Nanobody substitutions at the interface with an Actinoplanes anti-sigma factor antagonist

Target sequence: MTDYFAIVPGPVEAAPDGQTTIRVRLAGSLDLGTGGELREALRRVVGEGGADRIVVDLARVNFIDSEAISALIAGYHAAEDAGVTFRLTGPAGIVQRVLTVVGLTDLID

Starting nanobody (VHH) sequence: QVQLVESGGGLVQAGGSLRLSCTASGRTSSIAVMAWFRQAPGKERDRVSAIRLSDDVTWYHDSVKGRFTISRDNAKNTVYLQMNSLKPEDTAVYYCAARVRLSGGRGPPKEYWGQGTQVTVSS

A model of the two together, with the target as the first chain:
Amino acid sequence: MTDYFAIVPGPVEAAPDGQTTIRVRLAGSLDLGTGGELREALRRVVGEGGADRIVVDLARVNFIDSEAISALIAGYHAAEDAGVTFRLTGPAGIVQRVLTVVGLTDLID
Amino acid sequence: QVQLVESGGGLVQAGGSLRLSCTASGRTSSIAVMAWFRQAPGKERDRVSAIRLSDDVTWYHDSVKGRFTISRDNAKNTVYLQMNSLKPEDTAVYYCAARVRLSGGRGPPKEYWGQGTQVTVSS
Repeated sequence: MTDYFAIVPGPVEAAPDGQTTIRVRLAGSLDLGTGGELREALRRVVGEGGADRIVVDLARVNFIDSEAISALIAGYHAAEDAGVTFRLTGPAGIVQRVLTVVGLTDLID
Repeated sequence: QVQLVESGGGLVQAGGSLRLSCTASGRTSSIAVMAWFRQAPGKERDRVSAIRLSDDVTWYHDSVKGRFTISRDNAKNTVYLQMNSLKPEDTAVYYCAARVRLSGGRGPPKEYWGQGTQVTVSS
């Protein structure tokens, strides 16, 4: 098993009511200083102005450290200030437990 | 509460121009984004353009880039959509929308919508 991580912003997707979503797919272990890349990626997605809603997809994330948690929180605050809905989807196992401990369960779809 | 009133719609020949206005009233200081949407009969609603009020970052749907310009007059709580080089495909009801930040930082932003203004582009 190779250790890797990925941060993959998807295209803008529209719902029938015209509201737009960008899904940011994360994968692997979010440790070893990856939080900086996550913070910058979320800042960019919010800053572009194309989304009414951002969904951070954690389904393929197997570990998350405190730096990555801080990046998620920063992304949430940036989205909040910009009038953008911010949600997390798909956490499981240790990732779900960490999100619960740090108090982010309200963001999980 | 926020109320939105659109104006400026009408009938125009292809290649022509129209300028839509959307004036916000009520608790406007909490508005984060003003946007234009449009819906033609039998079609899904599209997000046409948006402007973020904190820093004037703008966004345009690809089908209108280079032809439409969103702008605002903060003193009048008004957002404009300048529509140039209009095509019959731009025919739709155009809606103004506002997304408002919730006090306390919990939950999705609230959305407010105008009643819409008809734009018809004839050949």

The site on the target, an anti-sigma factor antagonist from Actinoplanes, combined acidic side chains with glycine-containing loops. The nanobody framework met target P16 to T20 and D52, CDR2 lay along target V46 to G50, and CDR3 covered target E80 to T85. Numbering is sequential along each chain, not by an antibody scheme, and residues belong to the binder unless marked as the target's. All structures and effects were computed, not measured experimentally. Each variant was compared with the parent sequence, meaning the best design up to that point.

The predicted effect of A32->I, R52->E and V57->N on binding was a large reduction, and no reliable complex emerged. In CDR2, R52 had hydrogen-bonded to the backbone of target V46 and G47, whereas A32 and V57 were peripheral. Glutamate cannot donate such bonds and may have been repelled by the acidic surface.

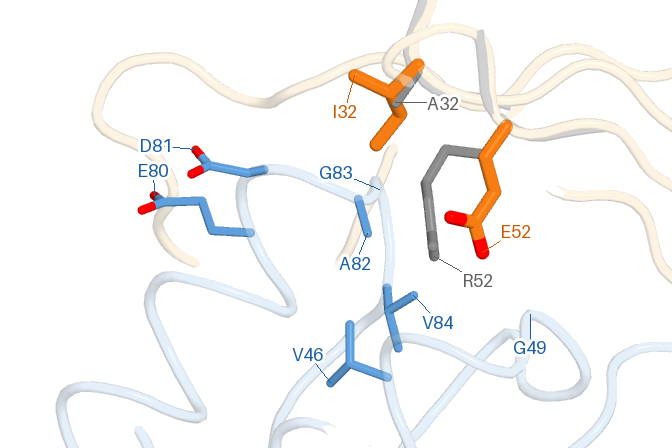
R52->E and A32->I on the parent pose near target V46, D81 and A82, with old side chains gray, new ones orange and target residues blue. Only one of the repeated predictions is pictured each time, with dashes for its possible hydrogen bonds; the text goes by what most predictions agree on, which may be fewer bonds.

R99->N with P108->N was expected to bind far worse, and its placement was uncertain. R99 in CDR3 had hydrogen-bonded to target Q19 and T85 and to the backbone of target D52 and G83, while P108 rested on target T85. Asparagine was probably too short to span the arginine's partners.

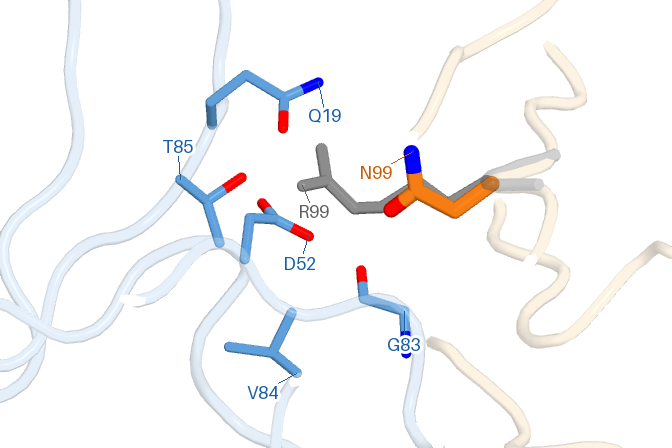
R99->N on the parent pose, with target Q19, D52, G83 and T85.

With R101->L, G105->A, R106->G and P109->T, the binder was predicted to grip the target far worse. No dependable pose remained. R106 had formed a salt bridge with target D106, R101 had touched target D81, and P109 had covered target G83 to T85. These CDR3 changes could not be judged separately.

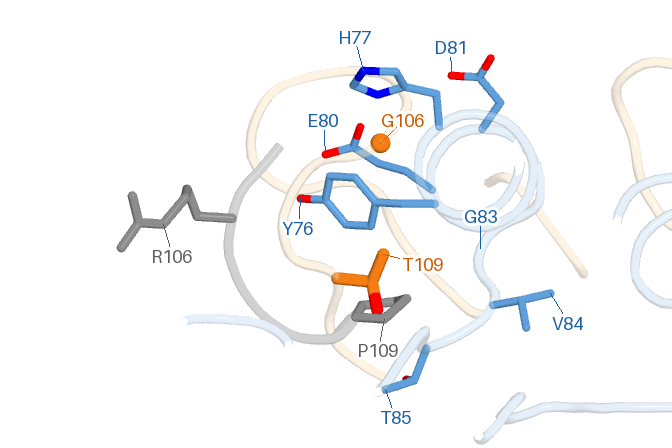
P109->T and R106->G on the parent pose, with target Y76, E80 and G83 to T85.

Against the parent sequence, the V57->H, G105->L variant lost heavily on predicted affinity and could not be placed reliably. The G105 backbone had hydrogen-bonded to target Y76 and E80. Adding a side chain may have hindered that close approach, although V57->H could also have contributed.

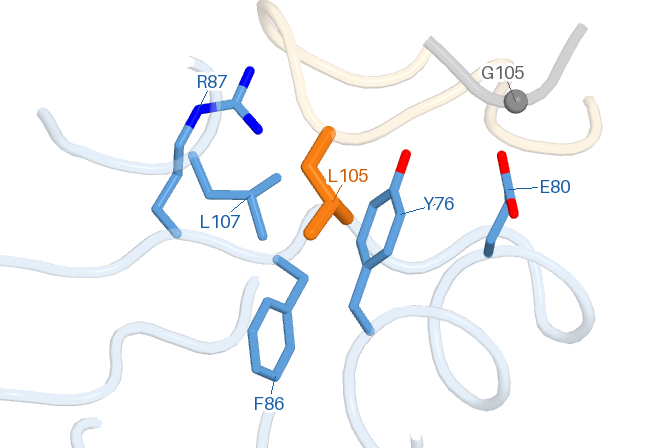
G105->L on the parent pose, with target Y76, E80 and R87.

The pair A32->L and R52->T was computed to be strongly unfavorable for binding. The nanobody adopted a different pose, with L32 against target G50 and T52 against target A14 to P16. Losing the hold of R52 on target V46, G47 and A82 may have allowed the shift.

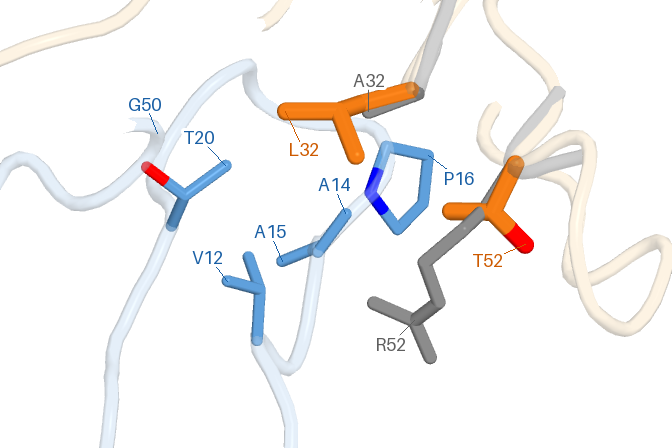
R52->T and A32->L near target A14 to P16 and G50, with the parent laid onto the variant's pose.

V57->T, G105->P, P108->G and P109->Q produced much looser predicted binding, with no well-defined complex. The two prolines had lain against target G83 to T85. Because proline restricts a backbone and glycine frees it, redistributing them plausibly reshaped CDR3.

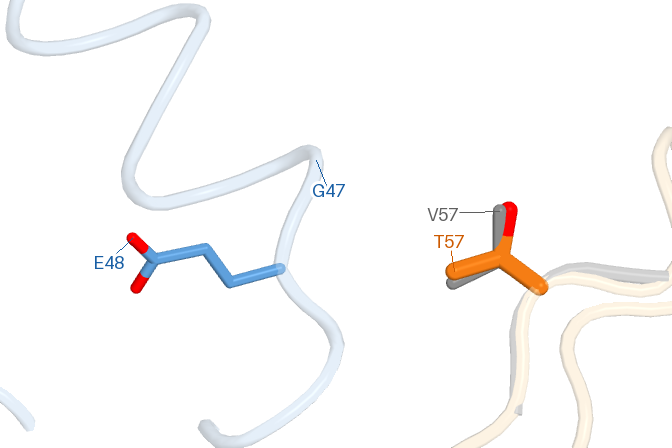
V57->T on the parent pose, with target G47 and E48.

The modelled effect of A32->L and R106->L on binding was a large improvement. In CDR1, L32 packed against target G83, which alanine had only grazed. L106 gave up the salt bridge to target D106 and merely brushed target E80, and R101 lost contact with target D81. Better filling at position 32 may have helped, but A32->L had also appeared in a much weaker design, and the contacts did not explain the size of the gain. Both substitutions entered the parent sequence.

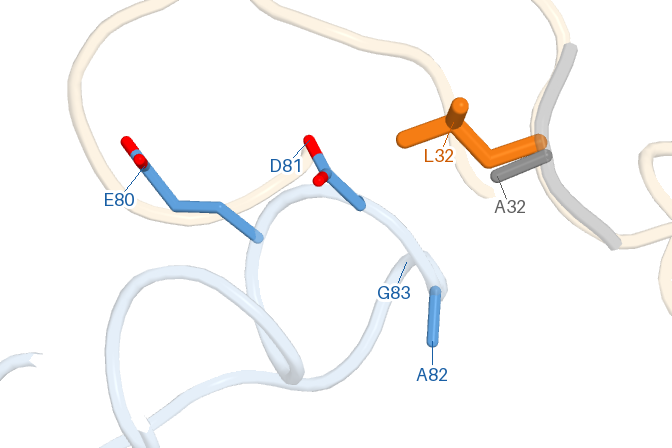
A32->L with target E80 to G83.

R52->F with E111->Q was expected to bind far worse, and no credible pose was found. Phenylalanine could not reproduce the hydrogen bonds from R52 to the target backbone. E111 had hydrogen-bonded to target Q19, which glutamine could in principle also do, but neither change was tested alone.

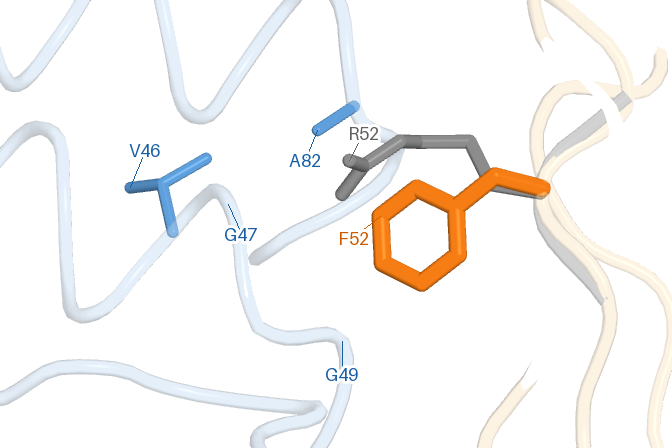
R52->F on the parent pose, with target V46, G47 and A82.

With V33->K, D56->G, P108->S and P109->I, the binder was predicted to grip the target better. V33 had scarcely reached the surface, whereas K33 formed a salt bridge with target D52, hydrogen-bonded to the backbone of target A51 and lay against target G83. I109 contacted target E80, G83 and V84, while G56 and S108 made little or no contact. Elsewhere, L106 settled onto target L104 and D106, and R52 lost its bonds to the target backbone. The new charge pair was a plausible source of the gain, though not an isolated one. All four substitutions were carried forward.

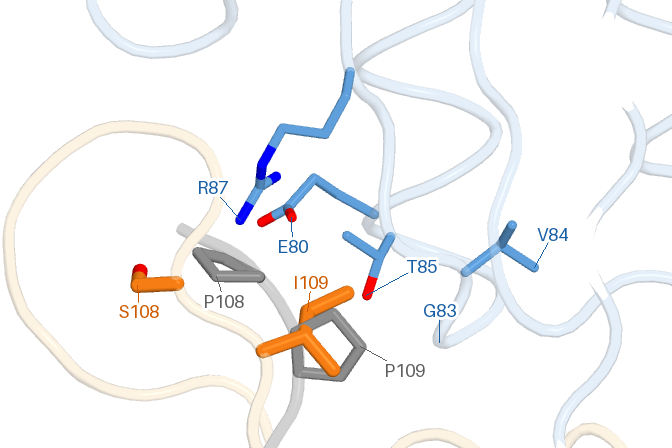
P109->I and P108->S with target E80, G83, V84 and T85.

The R52->F, S54->A, W59->D, L106->S variant fell far behind the parent sequence on predicted affinity and had no reliable pose. W59 had covered target G49 and G50, and L106 had nestled among target Y76, L104, D106 and L107. Small polar replacements probably sacrificed both areas of packing.

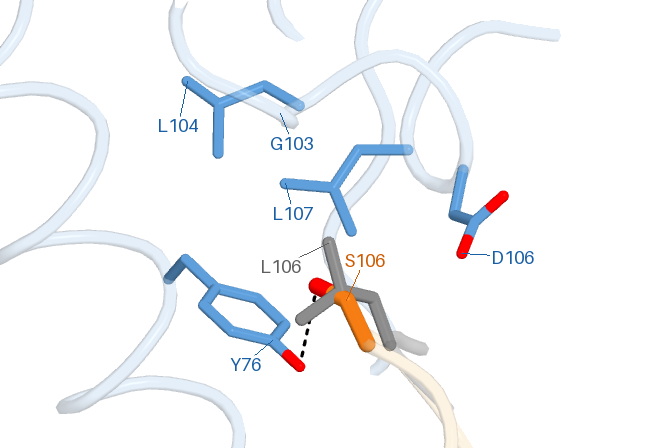
L106->S with target Y76, L104, D106 and L107.

The combination of K33->H, R52->Y, W59->L and R99->S was computed to be highly unfavorable for binding, leaving the complex unresolved. K33 and R99 had both engaged target D52 and G83. Histidine and serine, being shorter and largely uncharged, were unlikely to maintain that network.

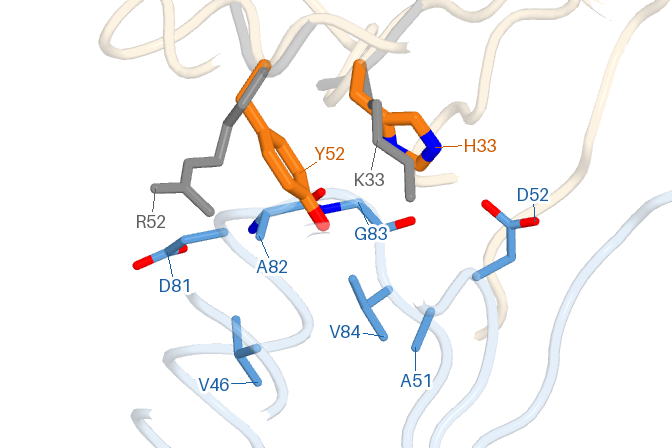
R52->Y and K33->H on the parent pose, with target A51, D52 and A82.

R52->W, W59->F and E111->S produced much looser modelled binding, without a trustworthy pose. Tryptophan may have been too bulky beside target A82, phenylalanine offered less surface to target G49 and G50, and serine may have fallen short of target Q19.

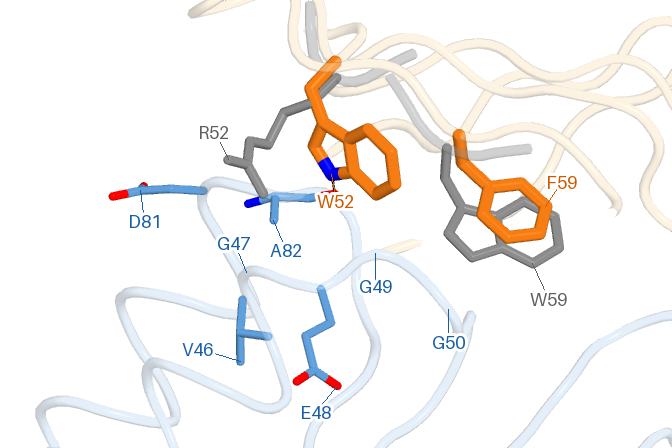
R52->W and W59->F with target G47, G49, G50 and A82.

The predicted effect of L32->R, R52->V and S54->G on binding was an improvement. R32 kept the contact with target G83 and extended to target D81, placing positive charge near an acidic helix end. V52 rested on target A82 as arginine had, suggesting that a compact side chain sufficed once the earlier hydrogen bonds were gone. G54 made no stable contact. R101 gained packing against target E80, while I109 lost target V84. All three substitutions joined the parent sequence.

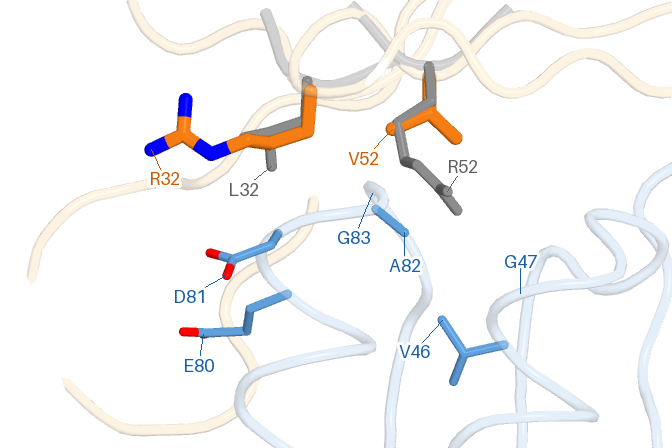
L32->R and R52->V with target E80, D81, A82 and G83.

W59->M, R99->Y, G105->K and I109->L were together expected to give far worse binding. M59 lost the packing on target G49 and G50. Y99 hydrogen-bonded to target Q19 and D52 but lacked the arginine's bonds to target G83 and T85, and K105 sat near the like charge of target R87. L109 lay on target G83 and V84. New backbone hydrogen bonds from CDR3 to target T85, F86 and R87 apparently did not compensate.

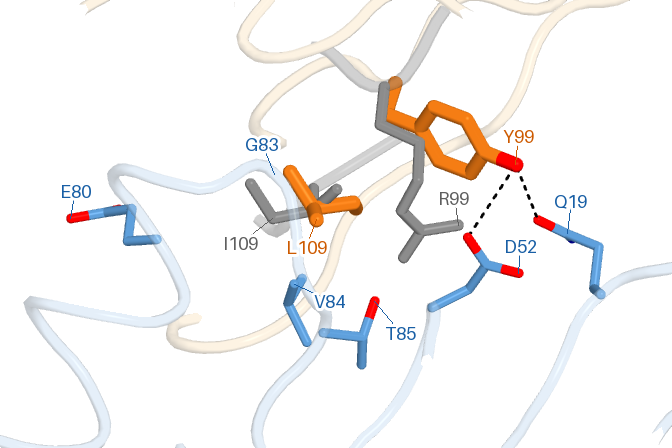
R99->Y and I109->L with target Q19, D52, G83 and T85.

With L106->Y and I109->L, the binder was predicted to grip the target about as well as before. Y106 retained target Y76, L104 and L107 but not target D106. L109 added target V84, while R32 lost target G83. Both positions appeared to accept another large, mostly nonpolar side chain, and the parent sequence was left unchanged.

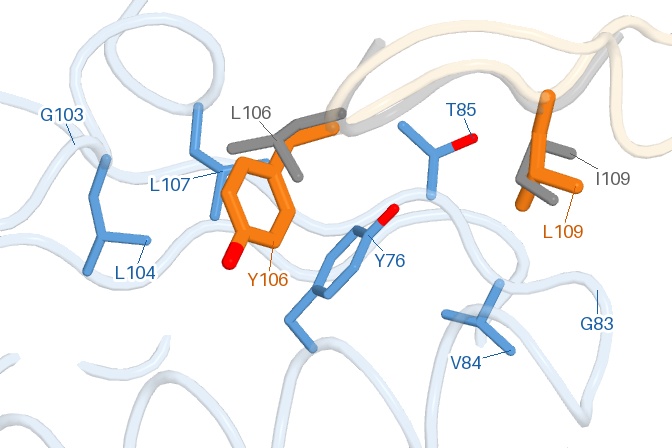
L106->Y and I109->L with target Y76, V84, L104 and L107.

Against the parent sequence, the K33->S, R99->N, L106->Y, E111->H variant lost by a wide margin on computed affinity, and its pose was uncertain. Since Y106 had been tolerated alongside L109, the likelier cause was removal of the side chains that bonded to target D52 and Q19.

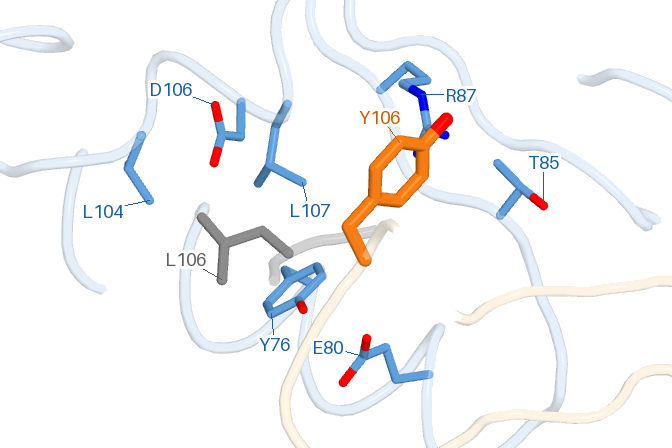
L106->Y on the parent pose, with target Y76, L104 and L107.

The set W59->N, R101->H and E111->T was predicted to be very unfavorable for binding and gave no dependable complex. It removed the ring over target G49 and G50, the arginine paired with target E80 and the glutamate bonded to target Q19. Any relief of repulsion between E111 and target D17 seemed insufficient to offset this.

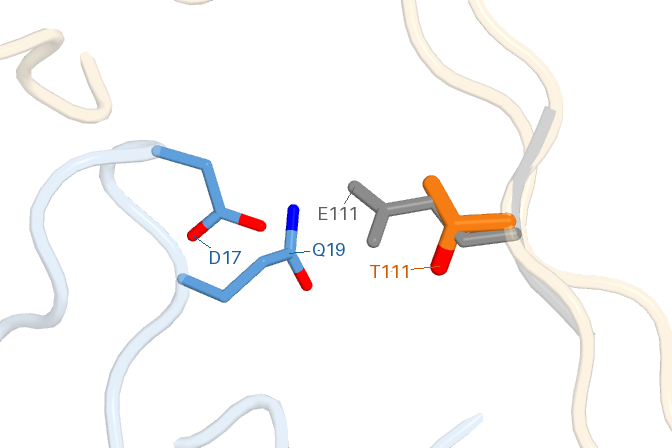
E111->T on the parent pose, with target D17 and Q19.

The best design overall carried A32->R (by way of leucine), V33->K, R52->V, S54->G, D56->G, R106->L, P108->S and P109->I. It was predicted to bind far better than the starting nanobody, and its interface was modelled with confidence.

Final sequence: QVQLVESGGGLVQAGGSLRLSCTASGRTSSIRKMAWFRQAPGKERDRVSAIVLGDGVTWYHDSVKGRFTISRDNAKNTVYLQMNSLKPEDTAVYYCAARVRLSGGLGSIKEYWGQGTQVTVSS

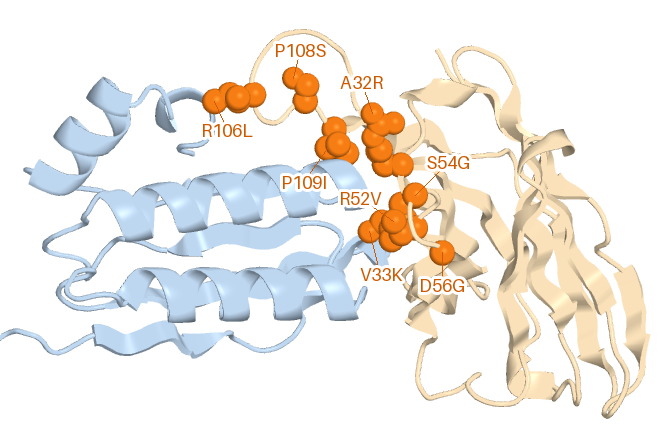
The whole final complex, with the target pale blue, the binder pale orange and side chains differing from the start as orange spheres.

Because substitutions always came in groups, the preferences of single positions remained inferences. The predictions favored long, positively charged side chains facing the target's acidic residues and exposed backbone: K33 and R99 around target D52 and G83, R32 beside target D81, and R101 paired with target E80. They also favored a broad aromatic ring at 59 over target G49 and G50, compact valine at 52 against target A82, leucine or tyrosine at 106 against target Y76, L104 and L107, and isoleucine or leucine at 109 over target G83. E111 supplied a hydrogen bond to target Q19. Framework residues F37, E44, R45, R47 and W113 completed the interface at target P16 to Q19 and G49 to D52, but were never varied.

The predictions disfavored every variant that replaced W59, R99, R101, G105 or E111, or K33 once it was present. The same held for variants with an aromatic residue, glutamate or threonine at 52, glycine or serine at 106, or a polar residue at 109. Overall, they favored keeping the hydrogen-bond network of R99 intact while adding positive charge in CDR1 and nonpolar packing in CDR3.